The target was an acyl carrier protein from Streptomyces.

Target sequence: MSSSSAQVSALLVNRFGVEADEIQAGTRMSDLDLDSLALVEFTLVAEQEFGVKLSDEEVSPENTVEEIAGLIDAKIAGDKALR

Starting minibinder sequence: SRLERIARQIEEKKRQILETVAEIRRLQRILASGEAGGEERREIEREIEELFRRLFRLFGEVRELRAQQ

Predicted structure:
Amino acid sequence: MSSSSAQVSALLVNRFGVEADEIQAGTRMSDLDLDSLALVEFTLVAEQEFGVKLSDEEVSPENTVEEIAGLIDAKIAGDKALR
Amino acid sequence: SRLERIARQIEEKKRQILETVAEIRRLQRILASGEAGGEERREIEREIEELFRRLFRLFGEVRELRAQQ
Repeated sequence: MSSSSAQVSALLVNRFGVEADEIQAGTRMSDLDLDSLALVEFTLVAEQEFGVKLSDEEVSPENTVEEIAGLIDAKIAGDKALR
Repeated sequence: SRLERIARQIEEKKRQILETVAEIRRLQRILASGEAGGEERREIEREIEELFRRLFRLFGEVRELRAQQ
């Protein structure tokens, strides 16, 4: 389980109108009825909230919420190691 | 009609959002290249901040317009 998972889920629920019961371990971004504009907004908000850089290929409709949270955790851990 | 005007406003703001994102990413690439330094770098950083403020204002405006449909 990713340590950022709860924060990513909260972001989707609070900022993007996703219902909490829609989010499960295997839920894909495409499963949440977010259009391409919402995904762009999500990527930018997540970059700011977590202090990481995310590419368009790393946040796609095919990714699960858990995968994105794990990616964010990996980037946070990598940034701390480089300090 | 009113609904047609709202739809056109939404599409125009989507176009502005995509343009603003493209400009942010272009400026971020310039900063990452290391070619800008000193005052030029600080000026680019300030411009990016202004573009993010504009960008999130536009996202909010689209949400407001969608609520009127």

All structures and outcomes described here were predicted by computation, and none was measured in an assay.

## Mutant 1: K14Y, R25N, R63K

In the starting design, the first incumbent, K14 in helix 1 rested against target L37, while R25 (helix 1) and R63 (helix 2) formed salt bridges with target E47 and E41, respectively. The mutant scored far below the incumbent and had no reliable pose. Loss of charge at position 25 may have contributed, but the replacements could not be separated.

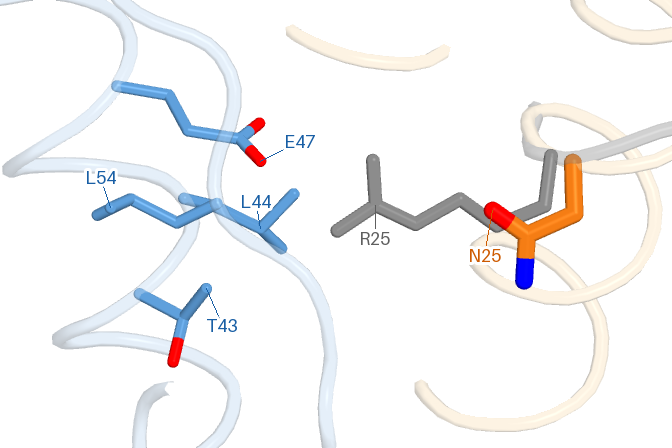
R25N near target T43, L44, E47 and L54, overlaid on the earlier pose, with the old side chain gray, the new one orange and target residues blue. Throughout, dashed lines are the polar contacts of just the one model drawn; some don't hold up in repeat predictions, and the text doesn't count them.

## Mutant 2: R25K, F59I, R63F

Binder R25 and R63 paired with target E47 and E41, and F59 in helix 2 lay against target L37 and E41. Binding was predicted to be much weaker, with no trustworthy placement. Lysine kept the charge at position 25, but helix 2 gave up an aromatic ring at 59 and a charge at 63, either of which could have mattered.

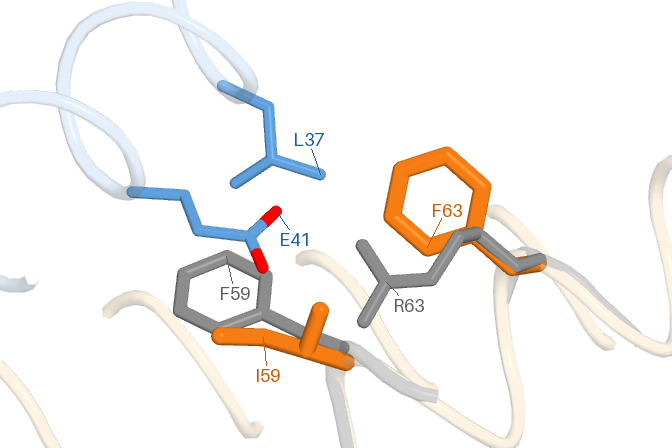
F59I and R63F near target L37 and E41, overlaid on the earlier pose.

## Mutant 3: F56I, R63N, R66W

In helix 2, F56 contacted target V45, and R63 and R66 formed salt bridges with target E41 and D35. This mutant came out behind in the prediction, and its position on the target was uncertain. Neutral side chains cannot form those salt bridges, a plausible cost alongside the smaller side chain at 56.

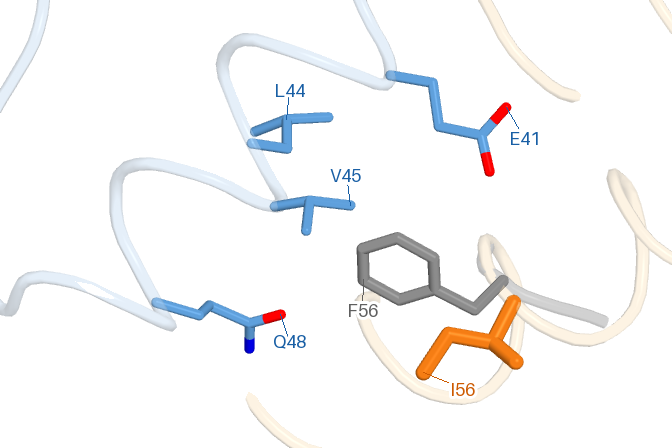
F56I near target E41, L44, V45 and Q48, overlaid on the earlier pose.

## Mutant 4: I17V, L18Y, V21K

In helix 1, I17 packed against target L37, L18 had no consistent contact, and V21 only grazed target V40 and L44. The mutant was predicted to bind more tightly and became the incumbent.

V17 retained the contact with target L37, Y18 reached target V40, and K21 both lay against V40 and formed a salt bridge with target D56. Binder F59 also gained contact with target V40, and binder V62 with target L37. Fuller burial of this hydrophobic patch and the added charge pair were both plausible contributors.

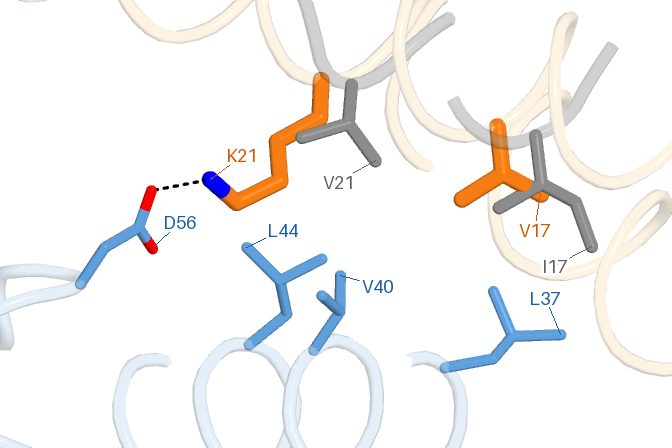
V21K and I17V with target L37, V40, L44 and D56.

## Mutant 5: V17W, F56M, F59H

In the new incumbent, V17 touched target L37, F56 covered target L44, V45 and Q48, and F59 spanned target L37, V40, E41 and L44. The replacements were predicted to destabilize the complex severely, and no dependable pose emerged. Tryptophan may have been too bulky, while methionine and the more polar histidine may have matched this surface less well than phenylalanine.

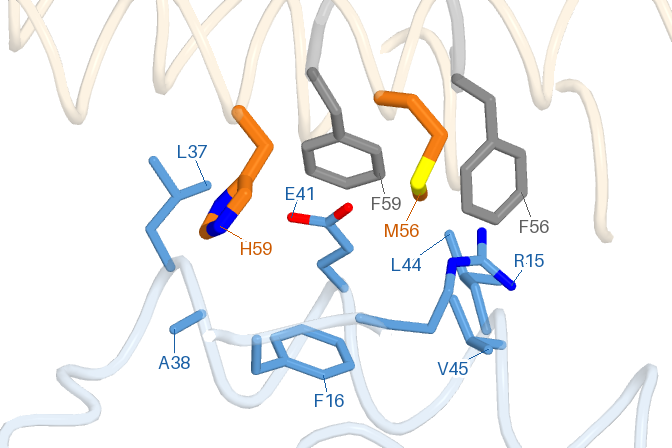
F59H and F56M with target R15, F16, L37, A38, E41, L44 and V45.

## Mutant 6: K21R, R25A, F56I

Binder K21 contacted target V40 and paired with target D56. R25 formed a salt bridge with target E47 and a hydrogen bond to the backbone of target L54, and F56 lay against target L44, V45 and Q48. The mutant was far inferior by the score.

R21 kept the lysine's contacts, added a salt bridge with target E47, and hydrogen-bonded to target T43 and the L54 backbone. Binder Y18 gained a hydrogen bond to target S36. However, neither A25 nor I56 held a steady contact. R21 thus took over the partners of R25, but apparently could not offset the combined losses.

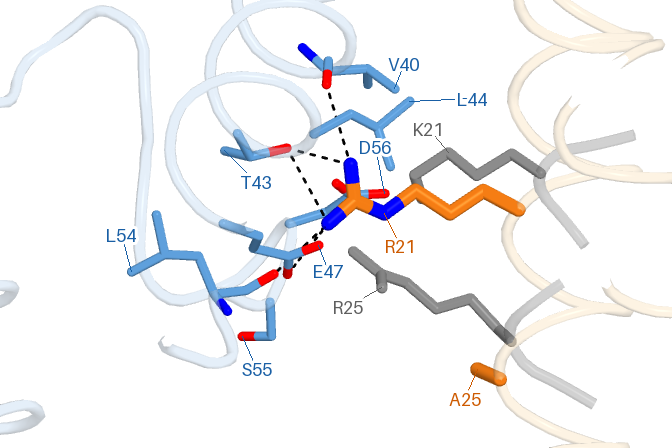
K21R and R25A with target V40, T43, L44, E47, L54, S55 and D56.

## Mutant 7: Q28Y

Q28 in helix 1 made no consistent contact with the target. The tyrosine mutant came out far behind in the prediction. Y28 only brushed target K53, and although Y18 gained a hydrogen bond to target S36, binder R25 lost its links to target E47 and the L54 backbone. In this background, the ring seemed to disturb the neighboring arginine while supplying little contact itself.

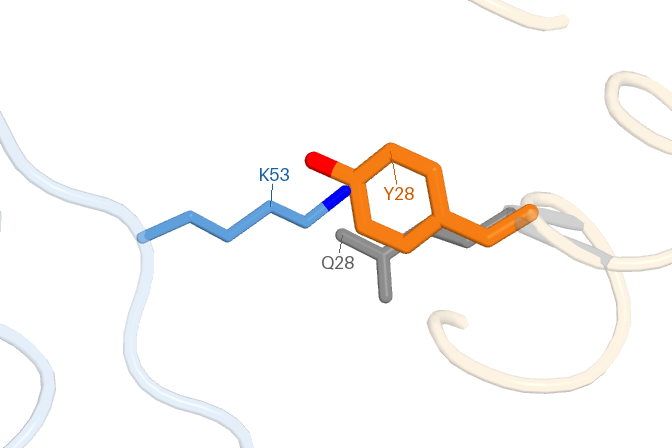
Q28Y near target K53, with the old binder overlaid on the new pose.

## Mutant 8: F56M, R63M, R66W

Binder F56 packed against target L44, V45 and Q48, while R63 and R66 paired with target E41 and D35. The mutant scored well below the incumbent and could not be placed with confidence. As in mutant 3, helix 2 lost a ring and both charges facing these acidic residues, and extra hydrophobic bulk was apparently no substitute.

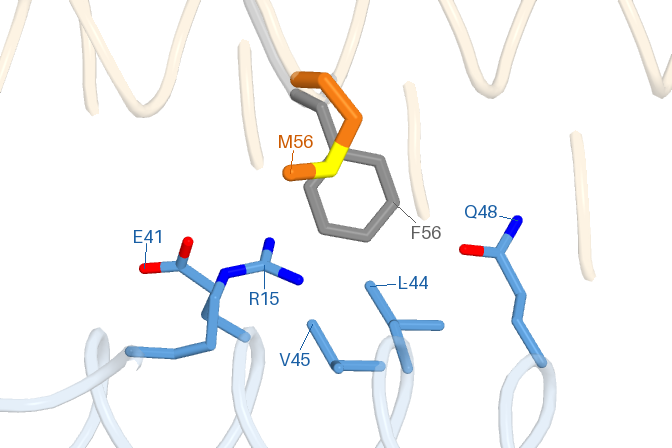
F56M near target R15, E41, L44, V45 and Q48, overlaid on the earlier pose.

## Mutant 9: V17Y

Binder V17 sat against target L37. Tyrosine was predicted to destabilize the complex greatly, and the binding mode was left unresolved. This single replacement suggested that the site had too little room for an aromatic ring, consistent with the tryptophan in mutant 5.

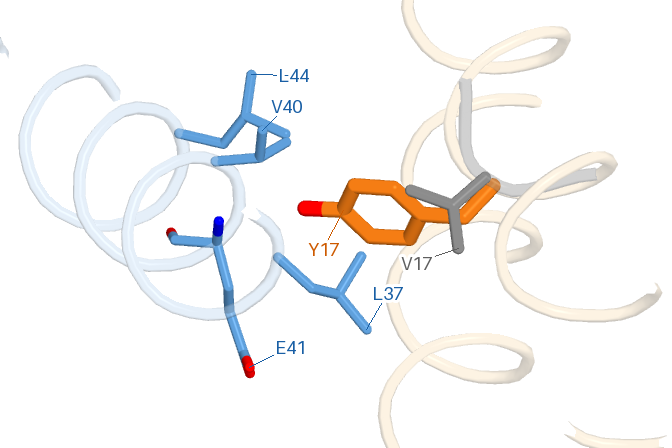
V17Y near target L37, V40, E41 and L44, overlaid on the earlier pose.

## Mutant 10: R25F, L55M, F56L

Binder R25 engaged target E47 and the L54 backbone. In helix 2, L55 touched target L44, and F56 covered target L44, V45 and Q48. The mutant was predicted to bind much more weakly. M55 preserved the contact with L44, but F25 found no steady partner and L56 merely skimmed target R15 and V45. The lost polar links and diminished packing were the likeliest causes.

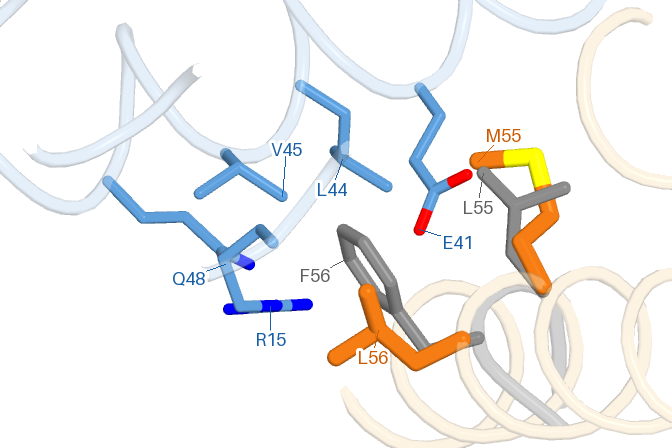
F56L and L55M with target R15, E41, L44, V45 and Q48.

## Mutant 11: A32E, F56N, V62E

A32 in helix 1 lay in marginal contact with target K53. In helix 2, F56 rested on target L44, V45 and Q48, and V62 on target L37. By the score this mutant was markedly inferior, and it lacked a credible pose. Placing polar N56 and charged E62 against hydrophobic side chains probably outweighed any attraction between E32 and the target lysine.

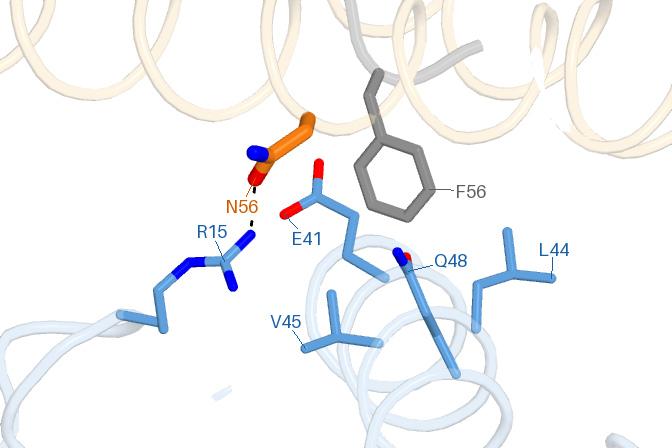
F56N with target R15, E41, L44, V45 and Q48.

## Mutant 12: V17I

Binder V17 contacted target L37. Restoring the original isoleucine was predicted to stabilize the complex, and this mutant became the incumbent. I17 still packed against L37, which binder Y18 now also reached, although binder V62 no longer did. The extra carbon may have improved the fit while preserving the β-branched shape. The result also suggested that I17V had not driven the gain in mutant 4.

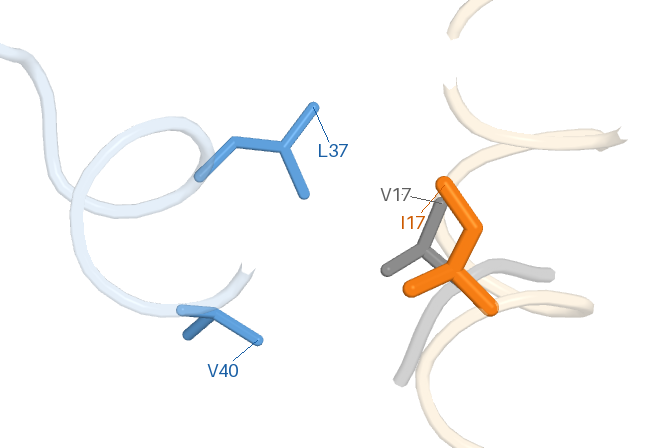
V17I with target L37 and V40.

## Mutant 13: K21V, Q28Y, L55A

Binder K21 touched target V40 and paired with target D56, Q28 by now rested against target K53, and L55 contacted target L44. The mutant scored above the incumbent and replaced it.

Y28 packed against target E47 and K53 and hydrogen-bonded to E47. V21 only grazed target V40, L44 and D56, and A55 made slight contact with L44. Binder R25 gained a salt bridge with target D56, F52 gained contact with target E47, and V62 returned to target L37.

Because Q28Y alone had scored poorly in mutant 7, its effect appeared to depend on its surroundings. The smaller residues at 21 and 55 may have let the helices settle so that Y28 and R25 could engage together, with R25 inheriting D56 from the lysine. No replacement could be credited individually.

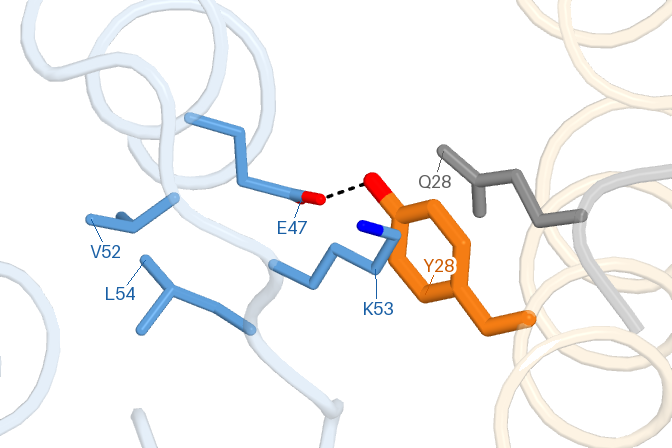
Q28Y with target E47, V52, K53 and L54.

## Mutant 14: F59R

Binder F59 spanned target L37, V40, E41 and L44. The arginine mutant fell far behind in the prediction, with no convincing pose. Although E41 offered an opposite charge, the remaining partners were hydrophobic, and burying a guanidinium group among them was probably costly.

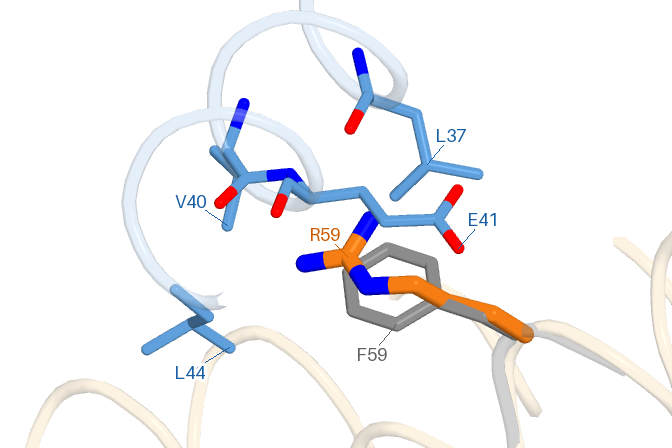
F59R near target L37, V40, E41 and L44, overlaid on the earlier pose.

## Mutant 15: I17L, V21T, R66E

Binder I17 lay against target L37, V21 lightly touched target V40, L44 and D56, and R66 paired with target D35. Much weaker binding was predicted, and the placement was unreliable. Charge reversal at 66 could have repelled D35, although altered branching at 17 or the hydroxyl at 21 may also have contributed.

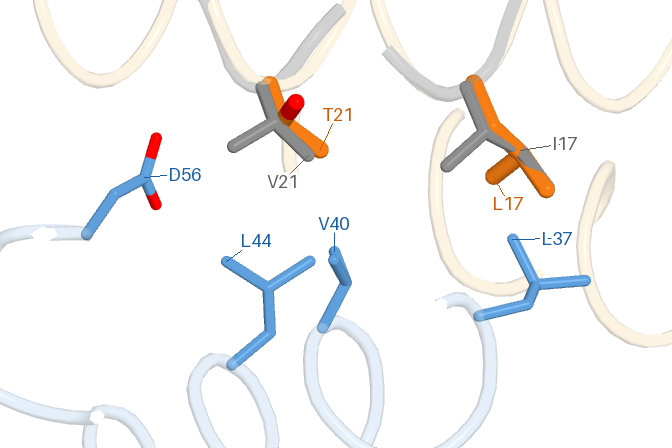
V21T and I17L near target L37, V40, L44 and D56, overlaid on the earlier pose.

## Mutant 16: R25M

Binder R25 formed salt bridges with target E47 and D56 and a hydrogen bond to the backbone of target L54. Methionine scored far below the incumbent and yielded no well-defined pose. It is long and flexible but has neither a charge nor a side-chain hydrogen-bond donor, so the arginine's polar head appeared to be what mattered.

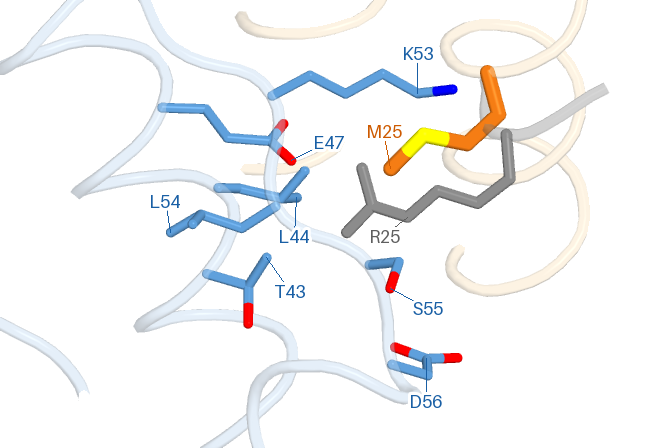
R25M with target T43, L44, E47, K53, L54, S55 and D56.

## Final design and target preferences

Mutant 13 was the best design overall. It had a confidently modelled interface and was predicted to bind far more tightly than the starting design. Its net replacements were L18Y, Q28Y and L55A, positions 17 and 21 having reverted.

Final sequence: SRLERIARQIEEKKRQIYETVAEIRRLYRILASGEAGGEERREIEREIEELFRRAFRLFGEVRELRAQQ

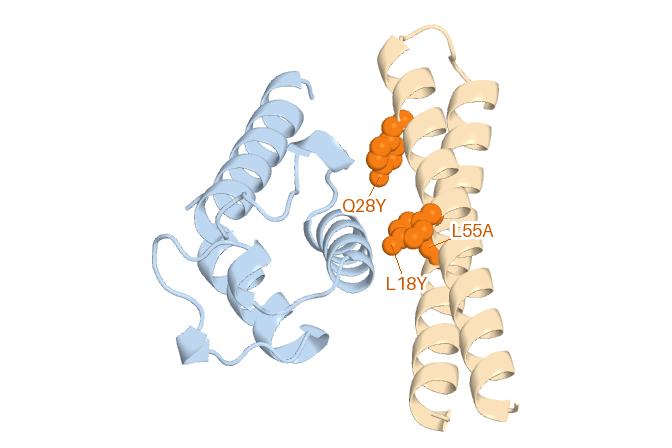
The final complex, with the target pale blue, the binder pale orange and side chains differing from the start shown as orange spheres.

The predictions favored hydrophobic packing on target L37, V40, L44 and V45, flanked by positive charges facing the target's acidic residues. Binder F52, F56 and F59 supplied the aromatic core, with I17, V62 and K14 gathered around target L37. Position 17 favored isoleucine over valine. R25 linked target E47, D56 and the L54 backbone, while R63 and R66 met target E41 and D35. Tyrosine at 28 was favored in a design that also carried small residues at 21 and 55. Tyrosine at 18 was retained but never tested alone.

The clearest features to avoid, each isolated by a single replacement, were an aromatic ring at 17, arginine at 59, loss of the polar head at 25, and Y28 in the background containing V17, K21 and L55. Every mutant that replaced F56, R63 or R66 also scored lower, though always with other changes present, so the predictions supported keeping those residues less directly.